# Reading a nanobody interface, one replacement at a time

Our target is a quercetin dioxygenase-like cupin family protein from Novispirillum itersonii: MAINLISLAHTLPKEWQGHRAGSLEGTALKLFRMEGTALPEECHPDYTEIFIVLEGEMHLVVNGETETLRAGDMRHIPPSTPHSVLAGSRGVLMILDNEPA

Our starting binder is a nanobody: QVQLQESGGGLVQPGGSLRLSCAASGTPVNRNTMGWYRQAPGKERELVASISGGGKPYYAESVEGRFTISRDNVKNTLYLQMNSLKPEDTAMYYCRDRFSVSWGQGTQVTVSS

Predicted starting complex, target first:
Amino acid sequence: MAINLISLAHTLPKEWQGHRAGSLEGTALKLFRMEGTALPEECHPDYTEIFIVLEGEMHLVVNGETETLRAGDMRHIPPSTPHSVLAGSRGVLMILDNEPA
Amino acid sequence: QVQLQESGGGLVQPGGSLRLSCAASGTPVNRNTMGWYRQAPGKERELVASISGGGKPYYAESVEGRFTISRDNVKNTLYLQMNSLKPEDTAMYYCRDRFSVSWGQGTQVTVSS
């Protein structure tokens, strides 16, 4: 059965509460709702992340440079790359990473 | 609901050691990247160390070689071992899941002679 990820995200009870929508050969598909709250800088040395904005916009800082991602935009975050999410980001975000379960 | 409780801070002389603990409930400490952050008076909060769900650590340059992040998945607790402490390490220390939307009360570390 097909799943609409945007609709699914709007059923999540809290912003930034992750939902594992699926996985493929060790890569997890994680779904989030953004409602304006910033997330502080983080850095992870052992995996790549891919951010995909499905709805709305995300104000992302990567290596100190601010980028705005809109619906349909994808951003690759290599290992050991500091990044953060600025306040005012709203919508639906999908994160792909190979974080173990 | 997710709850994180920091402890283990205190007053210590330069060169001393402290071990901070972060007891978690409502989420496994190995589900997402977990981190220790600190905020000194008049400064912005900064990432000190993190540990990925897979167990790989990251350290800020200012603490590399002196601090060790670890966790105990059975006790559901995150740790920060702080050795060779310097006055510059004086700050309020917080633990956090990468997707948490709030900060706890933190635990104060004061390094002075």

Residues are numbered sequentially along each chain, with no antibody scheme. Every structure and outcome here is computed rather than measured.

The site combines strands and loops, with an acidic face around target E42, D46 and E49 and a hydrophobic patch around W16, F32 and L39. The binder's CDR2 lies along target C43 to D46, its CDR3 reaches the acids and the patch, and framework Y37, L47 and W103 cover target P40 to E42.

## Step 1: V101I

We begin in CDR3, where binder V101 rests against target W16 and T37. Per the model, V101I probably leaves recognition of the target intact. Isoleucine keeps those contacts and reaches E15, so the extra carbon seems tolerated but unrewarded. We keep valine.

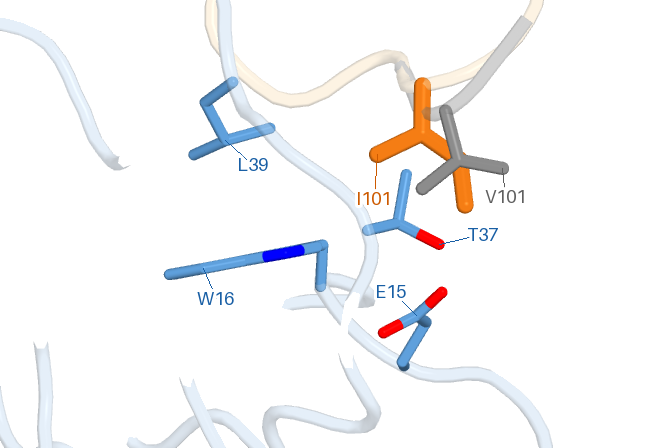
V101I beside target E15, W16, T37 and L39, with the old side chain gray, the new one orange and target residues blue. Throughout, dashed lines are the polar contacts of just the one model drawn; only those that persist from model to model count as bonds in the text.

## Step 2: G54A and F99I

Binder G54, in CDR2, grazes target P100, while F99, in CDR3, nestles against W16, F32, L39 and I95. Together, these replacements render the binder less sticky in the prediction. No reliable pose emerges. Isoleucine may fill the patch less well than a ring, but we cannot separate the two effects. We keep neither.

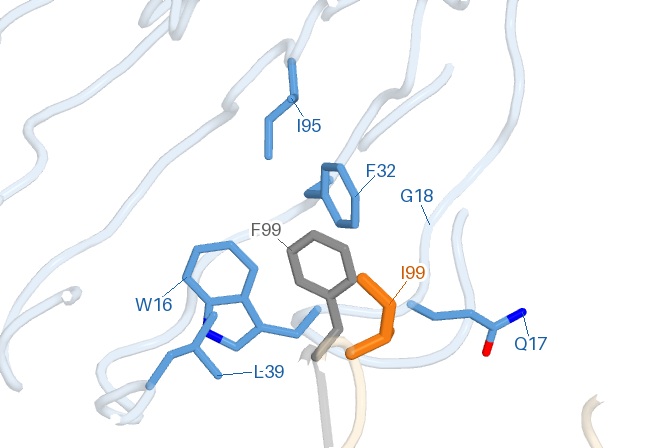
F99I, laid onto the earlier pose, near target W16, F32, L39 and I95.

## Step 3: R98L

Binder R98, in CDR3, forms salt bridges with target E42 and E49 and a hydrogen bond with Y47. What R98L does to predicted binding is reduce it sharply. The model cannot place this variant with confidence, plausibly because leucine offers the acids neither charge nor hydrogen bonds. Arginine stays.

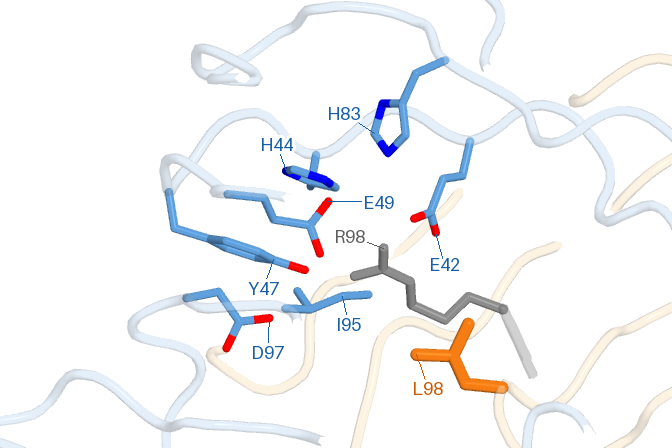
R98L, laid onto the earlier pose, near target E42, Y47 and E49.

## Step 4: R98V

Now valine replaces that same arginine, the partner of target E42, E49 and Y47. The model says R98V probably impairs recognition. Again the pose is uncertain, suggesting that a smaller hydrocarbon suits these polar neighbors poorly too. We retain R98.

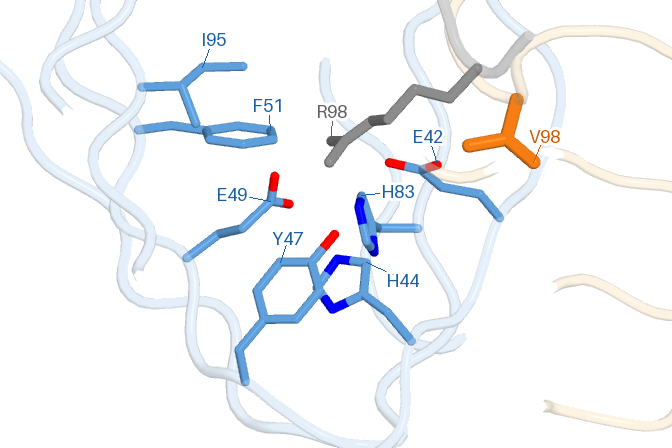
R98V, laid onto the earlier pose, near target E42, Y47 and E49.

## Step 5: S52R

In CDR2, binder S52 hydrogen-bonds to target D46. S52R makes the modelled binder stickier. Arginine lies against target Y47 and P100 and hydrogen-bonds to the N98 backbone. Binder R98 gains a hydrogen bond to H83 but loses its E42 bridge, and binder T33 and S50 lose their bonds to Y47 and C43. The longer reach apparently outweighs those losses, and this becomes the best design so far.

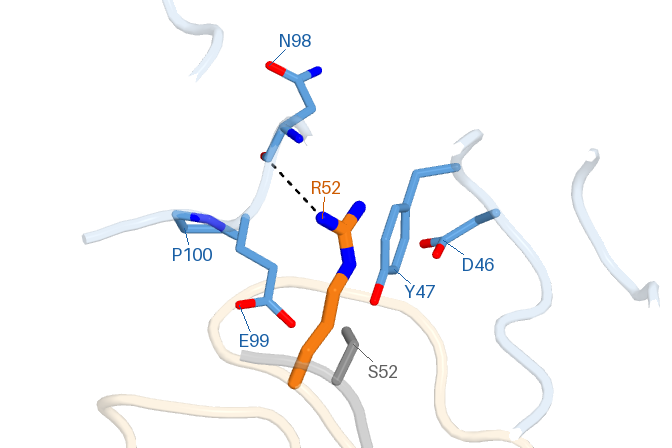
S52R among target D46, Y47, N98 and P100.

## Step 6: R52E, G54D and S100T

Binder R52 contacts target Y47, N98 and P100, while G54 skims P100 and S100, in CDR3, skims L39. The effect of this trio is a large drop in predicted binding. No dependable pose remains. Added acids may be repelled by this acidic surface, though no single replacement can be blamed. We discard all three.

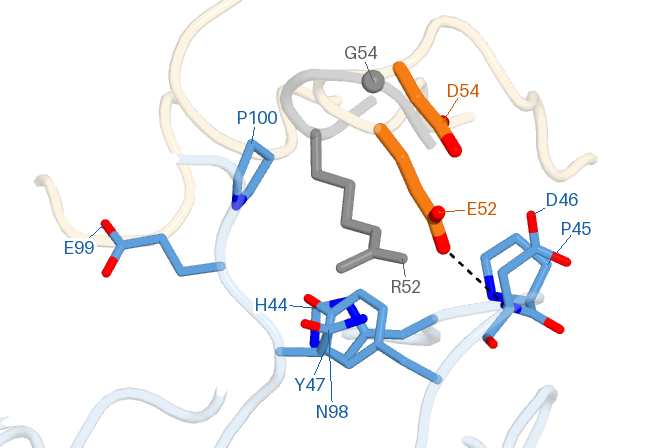
R52E and G54D near target D46, Y47, E99 and P100.

## Step 7: G54A

Here G54A comes alone, at a position that only brushes target P100. By the model's account, it probably enhances recognition. Alanine itself merely brushes A101, but binder S50 regains its bond to the C43 backbone, and R52 forms a salt bridge with target D97, despite nearing the like charge of K30. Perhaps alanine steadies the loop. This casts suspicion on F99I in step 2, although that background lacked R52. We carry A54 forward.

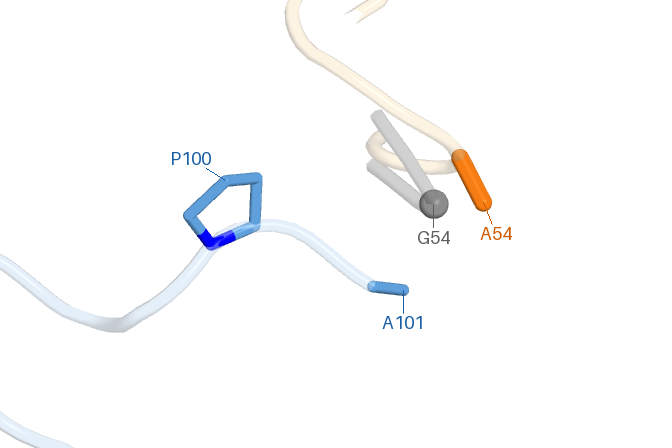
G54A beside target P100 and A101.

## Step 8: P57M and R98F

Binder P57, in CDR2, scarcely meets target P45, while R98 now engages E42, E49 and H83. The pair renders the binder far less sticky in the model. There is no trustworthy pose. Losing the charge fits the earlier results at 98, but removing proline could also loosen CDR2. Both are dropped.

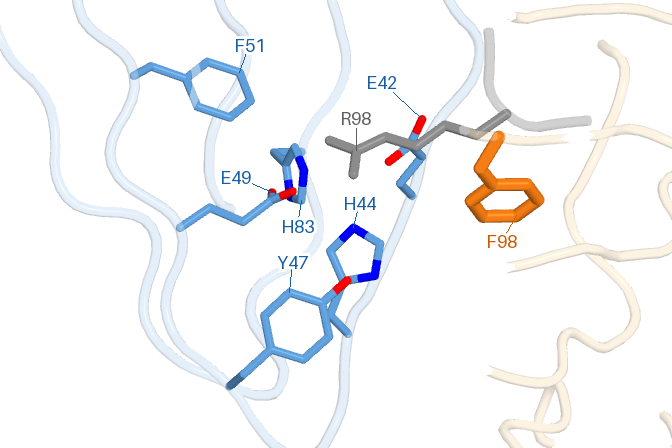
R98F near target E42, E49 and H83.

## Step 9: V101M

We return to binder V101, against target W16 and T37. What V101M does to computed binding is weaken it. Methionine reaches W16, F32 and L39, while binder F99 loses W16 and R52 loses target N98. Binder R31 gains a bridge to E99 but approaches positively charged R20. Unlike branched valine or isoleucine, methionine may intrude on F99's space. Valine stays.

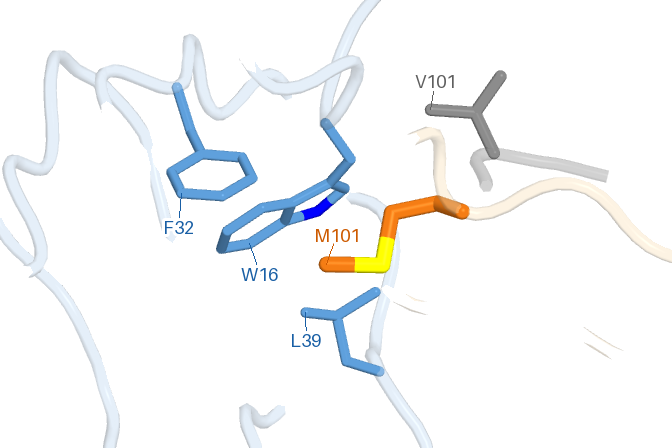
V101M near target W16, F32 and L39, with the old binder laid onto the new pose.

## Step 10: R98K

Binder R98 lies on target E42, bridges to E49 and hydrogen-bonds to H83. According to the model, R98K probably impairs recognition. Lysine preserves the E42 and E49 contacts but misses H83, and binder R52 stops packing against target N98. Charge alone seems insufficient, and arginine's broader hydrogen-bonding head may matter too. We keep arginine.

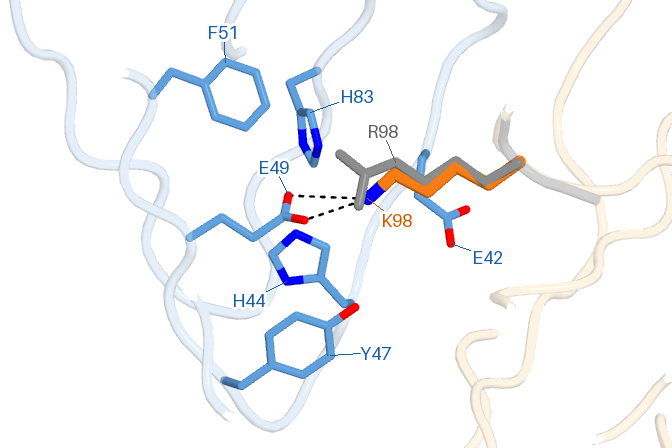
R98K near target E42, E49 and H83.

## Step 11: Y58F

Binder Y58, in CDR2, sits on target C43 and P45. Y58F leaves the modelled binder no more or less sticky. The ring keeps both contacts, so the hydroxyl appears dispensable, and a new hydrogen bond from binder Q1 to target K14 brings no evident benefit. We stay with tyrosine.

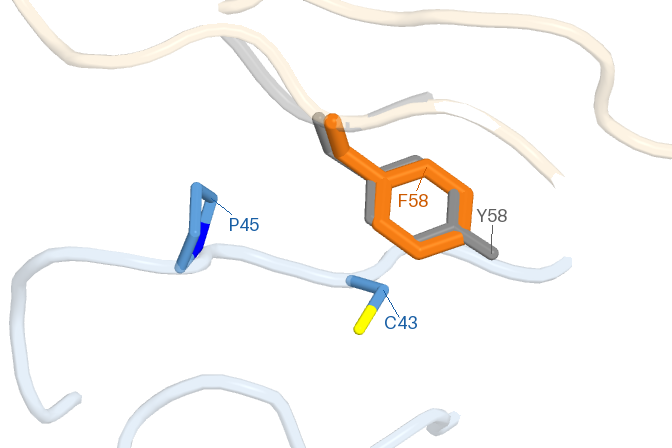
Y58F against target C43 and P45.

## Step 12: G55K and R96W

Binder G55, in CDR2, lightly touches target D46, and R96, in CDR3, rests on P40. What this pair does to predicted binding is improve it. Lysine lies along target D46 and Y47, and tryptophan covers L39 and P40. Hydrogen bonds appear from binder R52 to Y47, R98 to the W16 backbone, and the S100 backbone to K14, while S50 releases C43 and R52 releases N98. Broader packing may explain the gain, though we cannot apportion the credit. Both go forward.

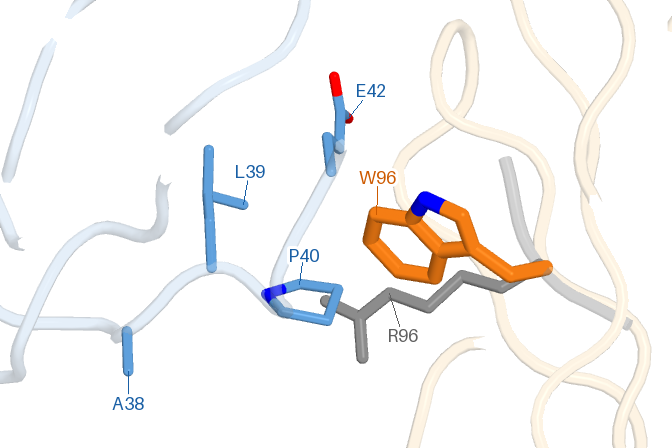
R96W beside target L39 and P40.

## Step 13: G53Q, K55F and K56I

In CDR2, binder G53 has no stable partner, K55 lies along target D46 and Y47, and K56 meets P45 and D46. Per the model, these replacements probably enhance recognition. Glutamine finds no steady partner either, phenylalanine extends the packing to target N98, and isoleucine preserves lysine's contacts, including a backbone hydrogen bond to D46. Neither lysine had a salt bridge, so nonpolar surface may serve better here. All three join the best design so far.

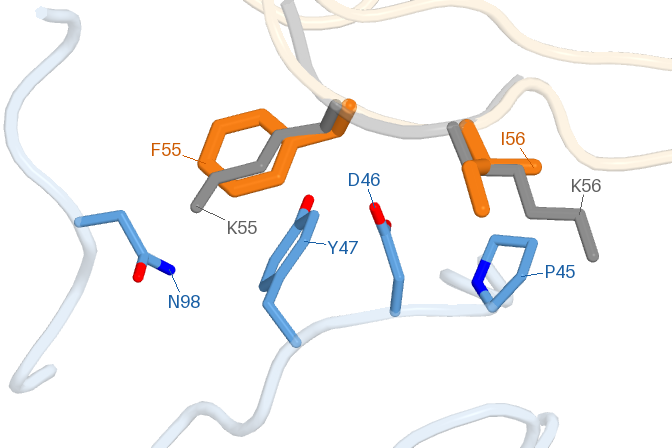
K55F and K56I against target P45, D46, Y47 and N98.

## Step 14: F55T and I56N

Binder F55 covers target D46, Y47 and N98, and I56 covers P45 and D46. These replacements make the binder less sticky in the prediction. Asparagine adds a hydrogen bond to D46, but position 55 loses N98, and both position 56 and binder Y58 lose P45. The polar gain apparently cannot repay the lost packing. We keep F55 and I56.

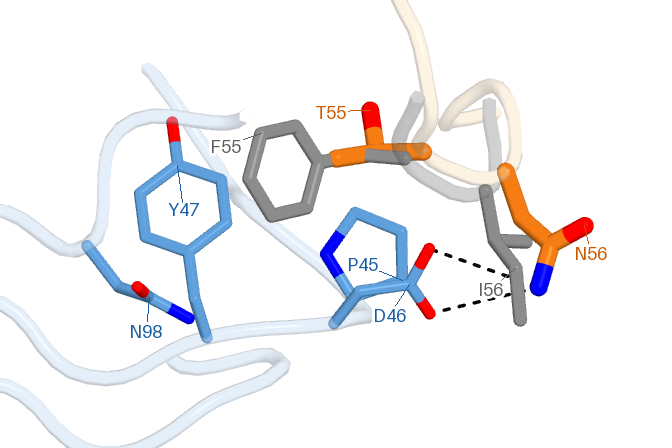
F55T and I56N near target P45, D46, Y47 and N98.

## Step 15: F99S

In the best design so far, binder F99 only grazes target Q17. The effect of F99S on computed binding is a steep decline. No convincing pose emerges, and so faint a contact cannot explain why. The ring might support the shape of CDR3. Phenylalanine stays.

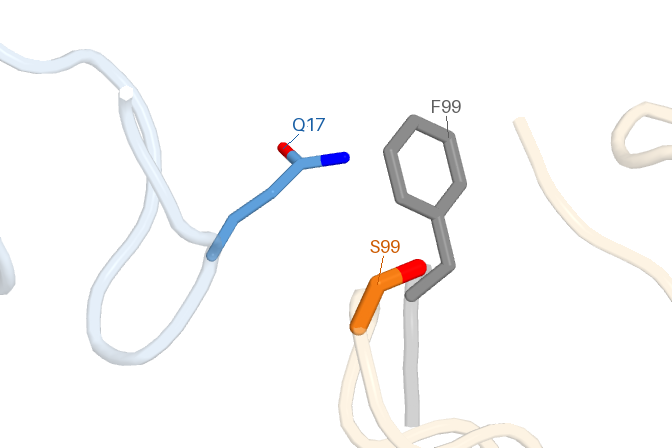
F99S, laid onto the earlier pose, near target Q17.

## Step 16: S102W

Binder S102, in CDR3, makes only glancing contact with target K14. The model indicates that S102W probably impairs recognition severely. The variant has no credible pose, and the contacts offer no explanation, though tryptophan's bulk could disturb the loop. We keep serine.

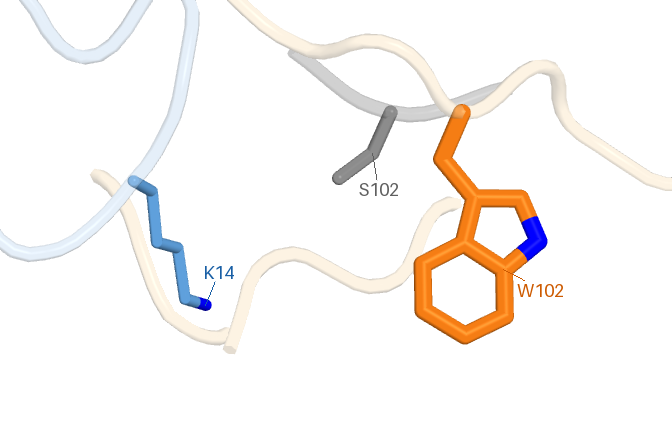
S102W, laid onto the earlier pose, near target K14.

## What this target wants

The best design overall comes from step 13 and carries S52R, G53Q, G54A, G55F, K56I and R96W: QVQLQESGGGLVQPGGSLRLSCAASGTPVNRNTMGWYRQAPGKERELVASIRQAFIPYYAESVEGRFTISRDNVKNTLYLQMNSLKPEDTAMYYCWDRFSVSWGQGTQVTVSS

Its interface is modelled with confidence, and its predicted binding is far better than the starting binder's.

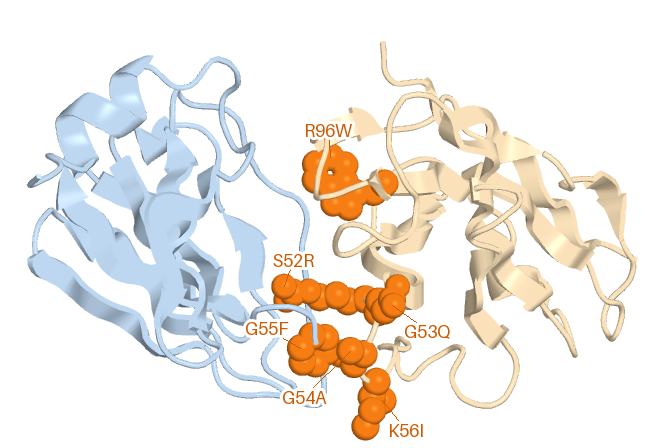
The whole final complex, with the target pale blue, the binder pale orange and side chains that differ from the start as orange spheres.

The predictions favor arginine at binder positions 52 and 98. R52 engages target Y47, D97 and the N98 backbone, while R98 ends up pairing with E42 and the W16 backbone.

Around them, the models favor nonpolar packing: binder F55 and I56 over target P45 to Y47, an aromatic ring at 58 on C43 and P45, W96 on L39 and P40, and valine or isoleucine at 101 against W16. Alanine is preferred to glycine at 54, and F99 is worth keeping despite its faint final contact. Framework Y37, L47 and W103, never varied, still cover target P40 to E42.

The predictions discourage replacing R98, even with lysine, as well as serine at 99, methionine at 101 and tryptophan at 102. With less certainty, because these came in groups, they also argue against acids at 52 and 54 and small polar side chains at 55 and 56.